Side-chain swaps in a minibinder against a Rieske domain-containing protein

The target was a Rieske domain-containing protein from Actinomycetota.

Target sequence: MGGPGPGWIRLCDADILPGTTVEATLADEDLVVWRTAGGVPCVMDARCPHQWTHLAFEGVVDGEELLCLTHFWRFTTDGAGWKENADGRRDRKGDIGVRGCLEMDGTIWTRQPESQPDPSPDRSSDRSAGG

Starting sequence of the 89-residue minibinder: MSEAERLIIEIKKVIGLIYNEVKRIRVRAPGKLPEVEKKFRATLAKAGIKVNSNGDPDLKNAPLDKYSEDELRAYLAELRAFLAELEAL

Predicted starting complex, target first:
Amino acid sequence: MGGPGPGWIRLCDADILPGTTVEATLADEDLVVWRTAGGVPCVMDARCPHQWTHLAFEGVVDGEELLCLTHFWRFTTDGAGWKENADGRRDRKGDIGVRGCLEMDGTIWTRQPESQPDPSPDRSSDRSAGG
Amino acid sequence: MSEAERLIIEIKKVIGLIYNEVKRIRVRAPGKLPEVEKKFRATLAKAGIKVNSNGDPDLKNAPLDKYSEDELRAYLAELRAFLAELEAL
């Protein structure tokens, strides 16, 4: 029961460099843990919703977003997906699942994988794309 | 993971960063865009990486597994130098 309290589980050490990704696994779920170039940590489903690309390996952090290297969709830290087309326009795409993420005492913590019926916890991930 | 696999992963990531920087050059330095796109395509073609009509490199099918570690290191260094050049525009 250490860390941030009930409903949180240790995921990995917080020594992730800004602008990088690492792989993580929680139960049966593949996750990607990454930091924006500004140092903001994020925990996401590892699989890009378009072609199931594993974003820890075939994704790259570009500023404040995670870029999928298969079809070059981008994801903000809240999981919103979009793509910049050849003419510079940005099209809204499918979202990726984002998990709870707290950094505390050199550790990245995430929410337990169960769907909890707690009324609208502020820190729950939005799951619009299939997470 | 082998050193070759690590190099291939890093190569794909740097190509992704170049891809993004080329898009920024369309706004920041549009007069440079034709020469930048030509160099990007030539750099990808050197490694056998195809590009679709949207300008997206086909990294999923990139034939990087047939190059030696020394060839992969040299290619990665070339990509990093190219990215740095673009960031300075």
């Amino acid at each position: 029961m250490g860390g941030p309290g009930p409903g949180w589980i240790r995921l990995c050490d917080a020594d992730i460099l800004p602008g990088t990704t690492v792989e993580a696994t929680l139960a049966d779920e593949d996750l990607v843990v990454w930091r924006t170039a500004g140092g903001v940590p994020c925990v996401m489903d590892a699989r890009c919703p378009h072609q199931w690309t594993h974003l820890a390996f075939e994704g790259v952090v570009d500023g404040e977003e995670l870029l999928c290297l298969t079809h070059f969709w981008r994801f903000t830290t809240d999981g919103a997906g979009w793509k910049e087309n050849a003419d510079g326009r940005r099209d809204r795409k499918g979202d990726i699942g984002v998990r709870g993420c707290l950094e505390m005492d050199g550790t990245i913590w995430t929410r337990q994988p169960e769907s909890q019926p707690d009324p609208s916890p502020d820190r729950s991930s939005d799951r619009s794309a299939g997470g | 993971m082998s050193e070759a696999e690590r190099l291939i992963i890093e190569i794909k990531k740097v190509i992704g960063l170049i891809y993004n920087e080329v898009k920024r050059i369309r706004v920041r330095a549009p007069g440079k865009l034709p020469e930048v796109e030509k160099k990007f395509r030539a750099t990808l073609a050197k490694a056998g990486i195809k590009v679709n009509s949207n300008g997206d490199p086909d990294l999923k099918n990139a034939p990087l597994d047939k190059y030696s570690e020394d060839e992969l290191r040299a290619y990665l260094a070339e990509l990093r130098a190219f990215l740095a050049e673009l960031e300075a525009l």

Every structure and binding effect described here was predicted by a model, and none was measured in an experiment.

In the first round, the binder received phenylalanine in place of Lys13, on its first helix. Predicted affinity decreased. The lysine had hydrogen-bonded to the target's Thr21 and to the backbone of Ala56, while resting against Phe57. Phenylalanine touched the target's Val60 instead, and its ring had no donor with which to replace those bonds, which probably explains the loss. The starting design remained the baseline.

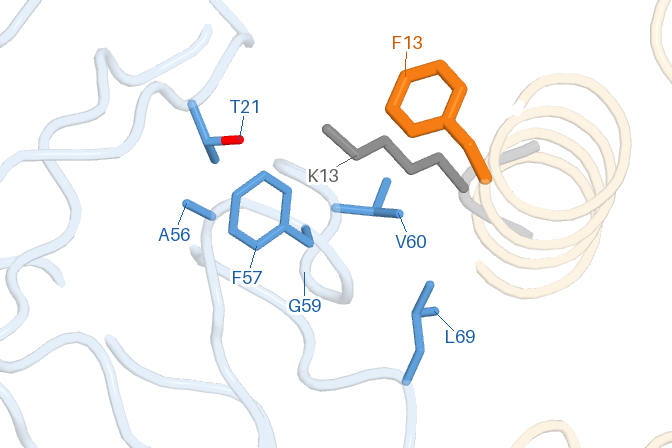
Phenylalanine in place of Lys13 near the target's Thr21, Ala56, Phe57 and Val60, with the old side chain gray, the new one orange and target residues blue. Dashes in these pictures mark polar contacts in a single prediction; the discussion ignores those that don't recur across predictions.

The second round put tryptophan in place of Leu59, in a binder loop, and predicted binding was essentially unchanged. Leucine had lain against the target's Leu69 and Phe72. Tryptophan kept the contact with Phe72 and formed a hydrogen bond to the backbone of Leu69. There was apparently room for a larger hydrophobic group but no advantage in it, so leucine stayed.

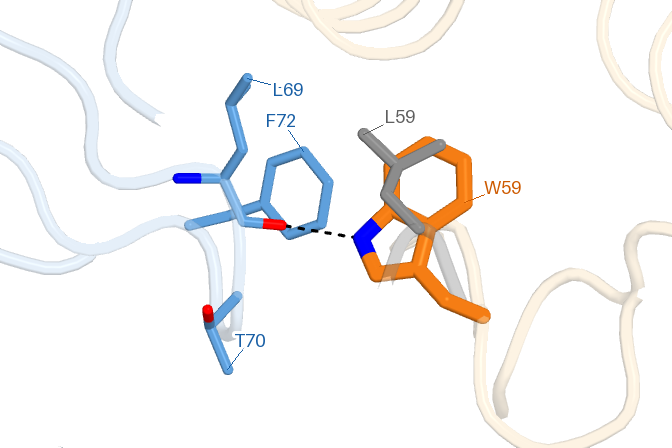
Tryptophan in place of Leu59, beside the target's Leu69, Thr70 and Phe72.

Next came serine in place of Asn54, also a loop residue of the binder. By the model, this variant was about as likely to bind as the baseline. Asparagine had only grazed the target's Lys83 and Ala86, and serine made no lasting contact, so little seems to have been at stake. A salt bridge between the binder's Arg26 and the target's Glu84 also disappeared, at no evident cost. The swap was not kept.

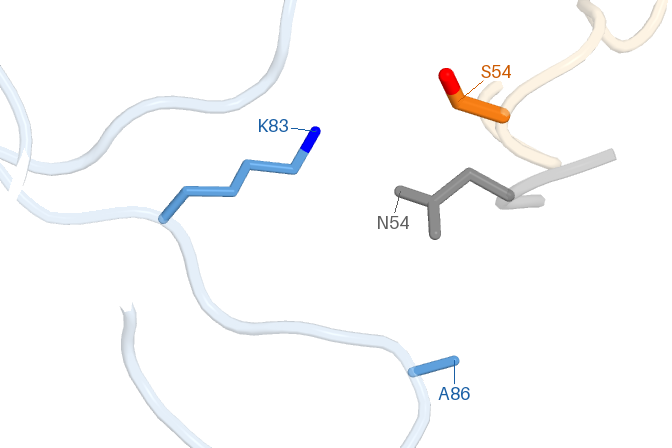
Serine in place of Asn54, near the target's Lys83 and Ala86.

Round four combined two swaps on the binder's first helix, tryptophan in place of Leu17 and glutamate in place of Asn20. The predicted loss was large. Leucine had sat against the target's Val60, and asparagine had hydrogen-bonded to its Asp62 and Arg74, but the model could not place the variant on the target with confidence. The tryptophan may have been too bulky, or the glutamate may have been repelled by Asp62. Their effects could not be separated, and both were dropped.

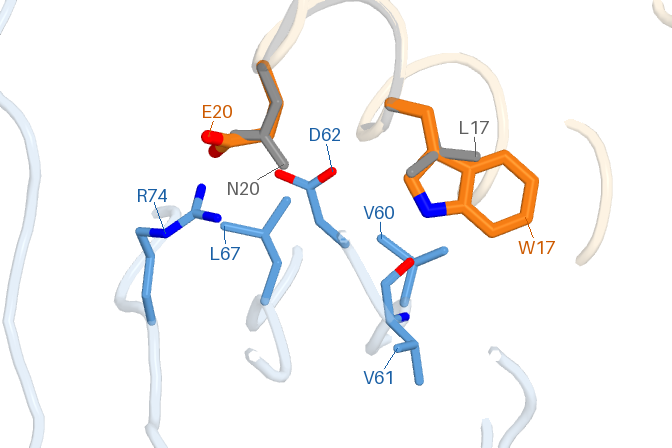
Tryptophan in place of Leu17 and glutamate in place of Asn20, laid onto the earlier design's pose near the target's Val60, Asp62 and Arg74.

Back in the binder's loop, glutamine in place of Leu59 was predicted to weaken binding. Glutamine still reached the target's Phe72 but no longer touched Leu69. Elsewhere, the binder's Arg26 traded its salt bridge with the target's Glu84 for a contact with Asp87. Leucine and tryptophan had each engaged Leu69, which suggests that a flexible polar side chain covered this greasy patch less well. The baseline kept its leucine.

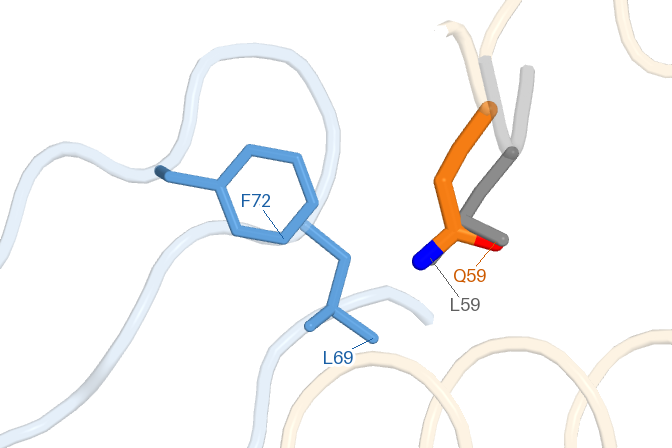
Glutamine in place of Leu59, with the target's Leu69 and Phe72.

The sixth round paired glutamate in place of Asn54 with proline in place of Leu59. Predicted affinity fell sharply. The glutamate gained a salt bridge to the target's Lys83, but proline gave up the contacts with Leu69 and Phe72, and the binder's Arg26 again lost its bridge to the target's Glu84. Uncovering the hydrophobic patch would fit the previous round, and proline may also have distorted the loop, although neither swap was tested alone. Both were set aside.

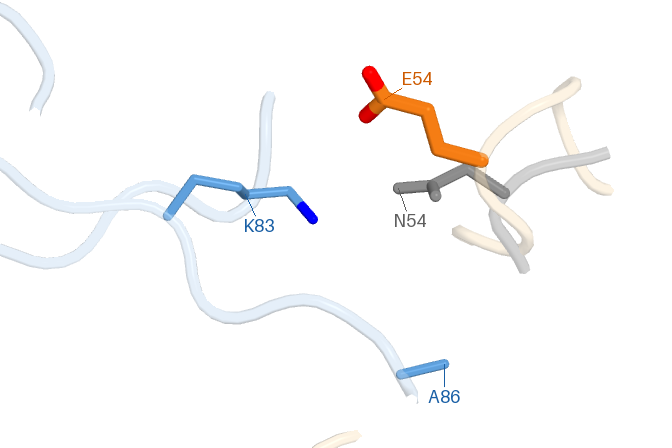
Glutamate in place of Asn54, near the target's Lys83 and Ala86.

Round seven placed glutamate in the binder's loop in place of Asp56, and predicted affinity increased. Both acids lay against the target's Phe72 and formed a salt bridge with its Lys83. Meanwhile, the binder's Lys23 stopped packing against the target's Glu84, and the binder's Arg26 lost its bridge to that residue. The contacts therefore did not explain the gain, though the extra methylene may have let the carboxylate reach Lys83 more comfortably. The Glu56 design became the baseline.

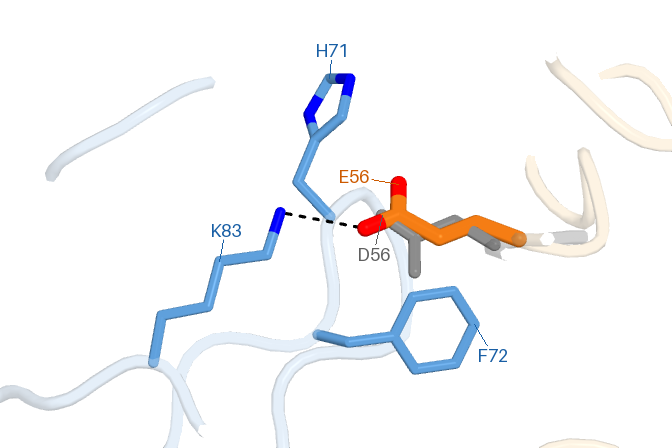
Glutamate in place of Asp56, beside the target's His71, Phe72 and Lys83.

With tryptophan in place of Ile9, on the first helix, the binder was less likely to bind, by the model. Isoleucine had leaned on the target's Phe57, and tryptophan touched both Phe57 and Glu58. However, the binder's Lys12 lost its salt bridge to the target's Glu58, and the binder's Lys13 lost its hydrogen bond to the target backbone at Ala56. The large ring seems to have made room for itself at its neighbors' expense, and isoleucine stayed.

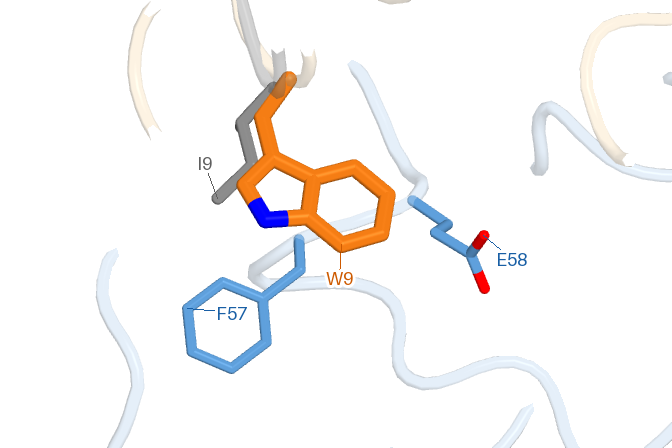
Tryptophan in place of Ile9, with the target's Phe57 and Glu58.

Farther along that helix, round nine tried tyrosine in place of Arg24. The result was a predicted loss. Arginine had formed a salt bridge with the target's Asp62, despite lying near the positive charge of the target's Arg74. Tyrosine found no stable partner. The binder's Asn20 regained a hydrogen bond to Asp62, and its Lys23 settled against the target's Glu84 again, but these apparently could not make up for the missing charge pair. Arginine was retained.

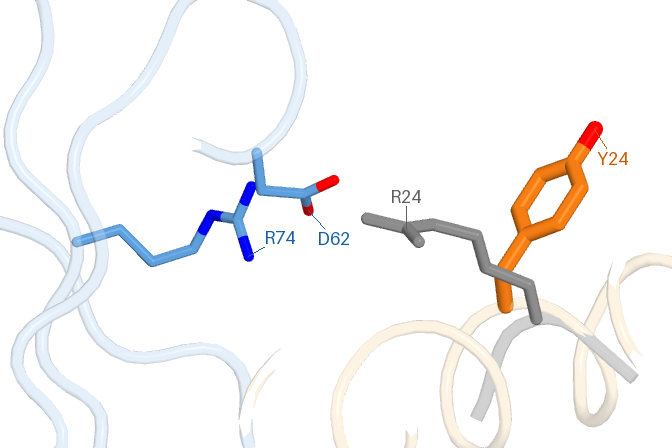
Tyrosine in place of Arg24, near the target's Asp62 and Arg74.

The tenth round gave the binder histidine in place of Lys13, which lowered predicted affinity. Like the lysine in this baseline, histidine touched the target's Val60. Its hydrogen bonds, though, went to the target backbone at Phe57 and Gly59, whereas lysine's had gone to Thr21 and the backbone of Ala56. The shorter ring probably could not reach the original partners, and the swap was discarded.

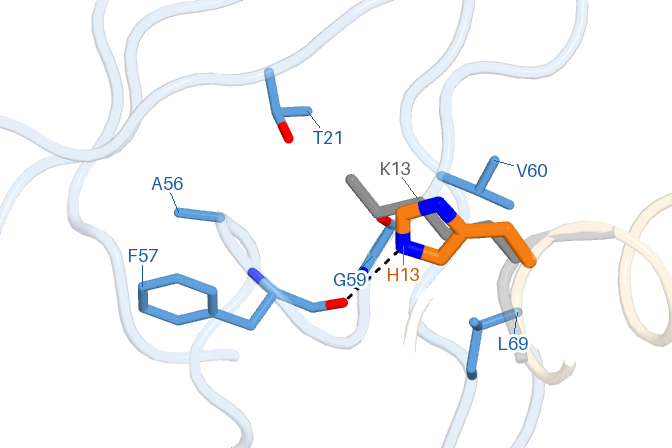
Histidine in place of Lys13, among the target's Thr21, Ala56, Phe57, Gly59 and Val60.

Round eleven changed two residues of the binder's first helix, with glutamine in place of Lys13 and tryptophan in place of Tyr19. Together they were predicted to weaken binding. Glutamine took the same backbone partners as histidine had, and it touched the target's Val60 and Leu69. Tryptophan rested on the target's Phe72, as tyrosine had. Losing the lysine's hydrogen bonds would fit the earlier results, but the tryptophan's share remained unknown. Neither swap was carried forward.

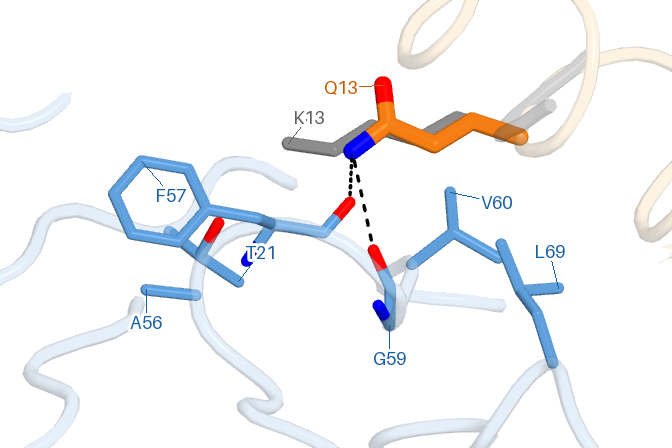
Glutamine in place of Lys13, among the target's Thr21, Phe57, Gly59, Val60 and Leu69.

Then came tryptophan in place of Gly16, on the same helix. By the model, this design was far less likely to bind. Glycine had just brushed the target's Leu67, Leu69 and Phe72, and with tryptophan there was no reliable prediction of how the proteins met. A glycine with little contact can look like an empty space to fill. Here it more likely marked a spot where the helix ran too close to the target for a large side chain, and it stayed in the baseline.

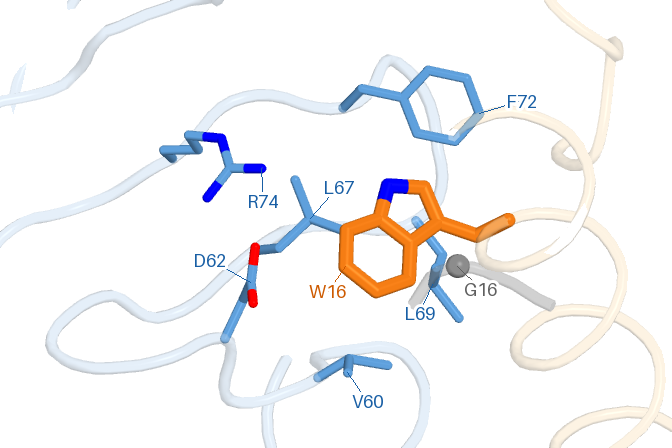
Tryptophan in place of Gly16, near the target's Val60, Leu67, Leu69 and Phe72.

In round thirteen, isoleucine in place of the binder's Tyr19 brought a large predicted loss. Both side chains touched the target's Phe72. Elsewhere, the binder's Leu17 lost contact with the target's Asp62, and the binder's Arg24 no longer lay close to the target's Arg74. These shifts hardly accounted for the size of the effect. Perhaps a flat aromatic ring fitted against Phe72 in a way that a short, branched side chain could not. Tyrosine was kept.

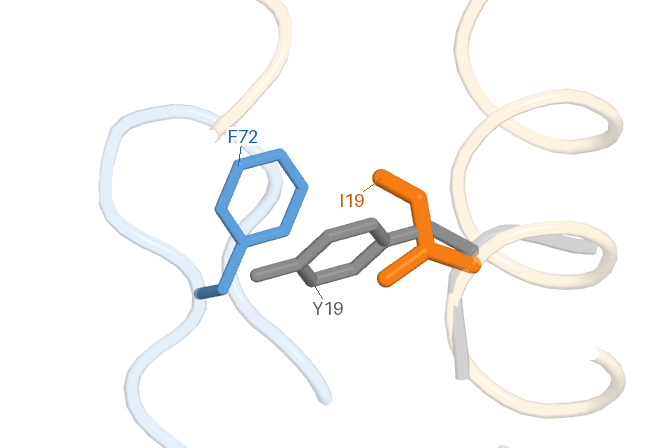
Isoleucine in place of Tyr19, beside the target's Phe72.

Round fourteen put lysine in place of Asn20 and arginine in place of Lys23, both on the binder's first helix. The pair was predicted to strengthen binding. At position 20, a hydrogen bond to the target's Arg74 gave way to packing against Asp62. At position 23, lysine had hydrogen-bonded to the backbone of the target's Glu84. Arginine lay along Glu84, formed a salt bridge with it and bonded to the backbone of the adjacent Asn85, although it also approached the like-charged Arg74.

Other contacts shifted too. The binder's Tyr19 reached the target's Leu67, and the binder's Asn54 touched the target's Asn85 and bonded to the backbone of Ala86. The binder's Leu17 and Arg24 drew away from the target's Asp62 and Arg74, respectively. The arginine's contacts offered a plausible explanation, but this round could not credit either swap alone. Both joined Glu56 in the baseline.

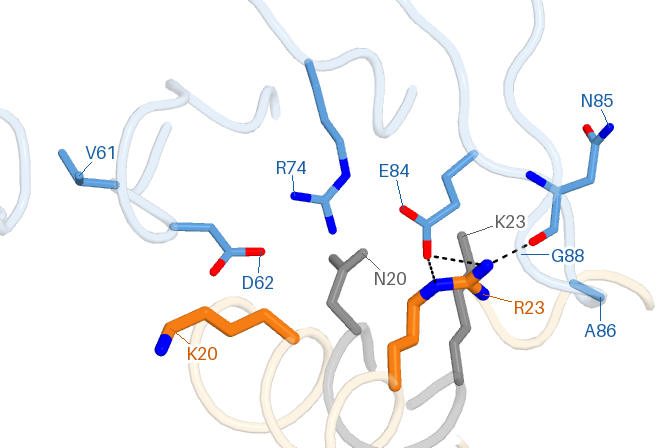
Arginine in place of Lys23 and lysine in place of Asn20, with the target's Asp62, Arg74, Glu84 and Asn85.

The following swap was serine in place of the binder's Lys20. Predicted affinity rose. Where lysine had simply rested against the target's Asp62, serine hydrogen-bonded to both Asp62 and Arg74. A hydroxyl can donate and accept at once, which probably suited this neighboring acid and base.

Around it, the binder's Leu17 touched Asp62 again, and its Arg24 replaced Arg23 as the positive charge near the target's Arg74. The binder's Tyr19 and Asn54 gave up their packing against the target's Leu67 and Asn85, respectively. The baseline now carried Ser20, Arg23 and Glu56.

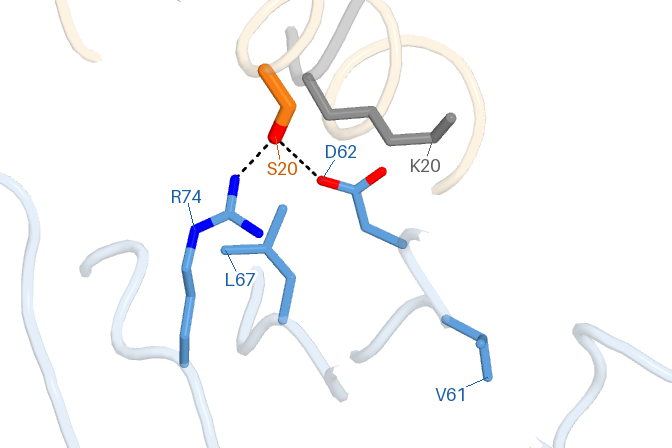
Serine in place of Lys20, near the target's Asp62, Leu67 and Arg74.

Methionine in place of Pro57, in the binder's loop, left predicted affinity about where it was. Either residue lay against the target's Phe72, which suggests that a nonpolar contact mattered more here than proline's rigid ring. The binder's Arg23 lost its packing and salt bridge with the target's Glu84 without a clear penalty, a reason not to give that bridge too much weight. Proline stayed.

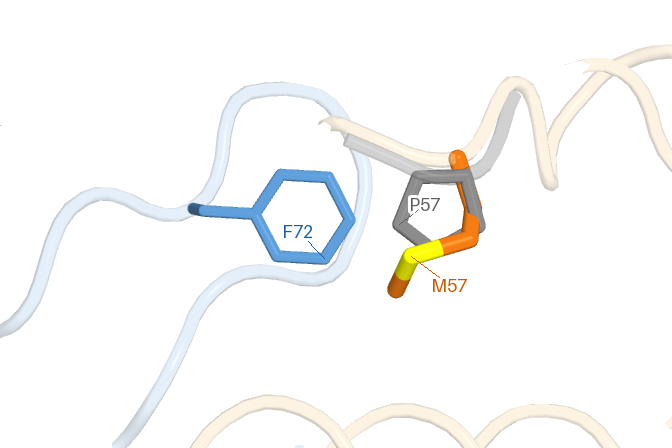
Methionine in place of Pro57, beside the target's Phe72.

Round seventeen introduced aspartate in place of Gly16 and glutamine in place of Leu17, on the binder's first helix. Predicted affinity decreased steeply. Glycine had sat lightly against the target's Leu67, Leu69 and Phe72, and leucine had contacted its Val60 and Asp62, but the variant's position on the target was too uncertain to read contacts from. Pressing a charge into a hydrophobic surface could have been costly, as could removing the leucine from Val60. The two effects could not be told apart, and the baseline stood.

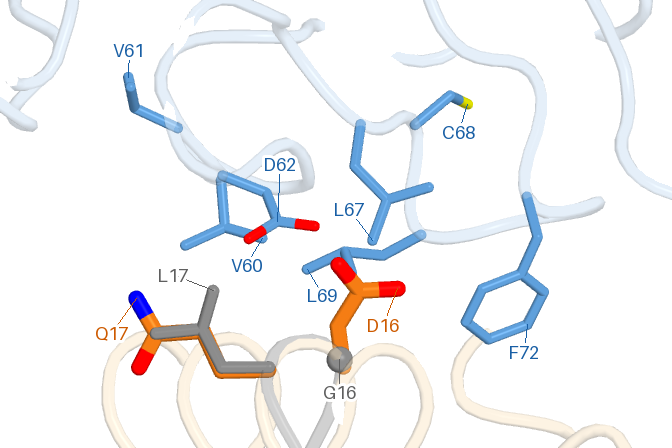
Aspartate in place of Gly16 and glutamine in place of Leu17, laid onto the earlier design's pose near the target's Val60, Asp62, Leu67, Leu69 and Phe72.

The best design overall came from round fifteen. Relative to the start, it had serine in place of Asn20, arginine in place of Lys23 and glutamate in place of Asp56. Together these gave a large predicted gain, and the interface was modelled with confidence.

Final sequence: MSEAERLIIEIKKVIGLIYSEVRRIRVRAPGKLPEVEKKFRATLAKAGIKVNSNGEPDLKNAPLDKYSEDELRAYLAELRAFLAELEAL

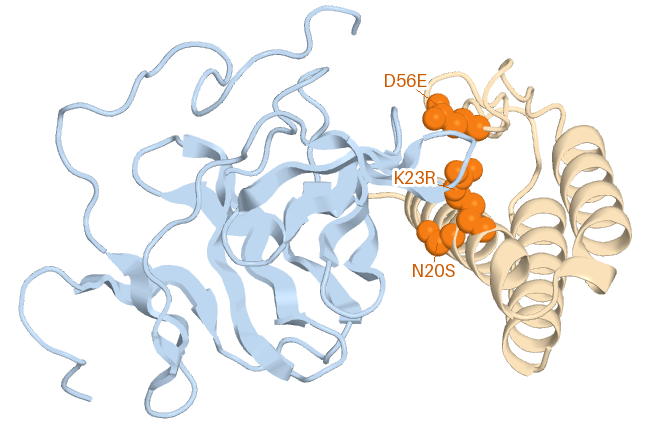
The whole final complex, with the target pale blue, the binder pale orange and the side chains that differ from the start (Ser20, Arg23 and Glu56) as orange spheres.

Taken together, the predictions favored a binder that covered the target's hydrophobic surface with one helix and a loop. On the helix, that meant Ile9 against the target's Phe57, Leu17 against its Val60 and the aromatic Tyr19 against its Phe72, with glycine at position 16 apparently allowing a close approach. In the loop, they favored hydrophobic residues facing the target's Phe72 and Leu69: proline or methionine at binder position 57, and leucine or tryptophan at 59.

Around that core, the predictions favored polar side chains of the right length. The binder's Lys13, reaching the target's Thr21 and Ala56, outranked every variant that replaced it, and its neighbor Lys12, never varied, paired with the target's Glu58. The model preferred a small hydroxyl at binder position 20 for the target's Asp62 and Arg74, arginine at 24 for Asp62, and glutamate over aspartate at 56 for Lys83. Arginine at 23 faced the target's Glu84 and Asn85, though its contribution was never isolated. The changes to avoid, by these predictions, were a bulky ring at binder position 9 or 16, isoleucine at 19, glutamine at 59 and tyrosine at 24. Aspartate at 16, tryptophan or glutamine at 17, glutamate at 20 and proline at 59 also looked risky, although each appeared only within a pair of swaps.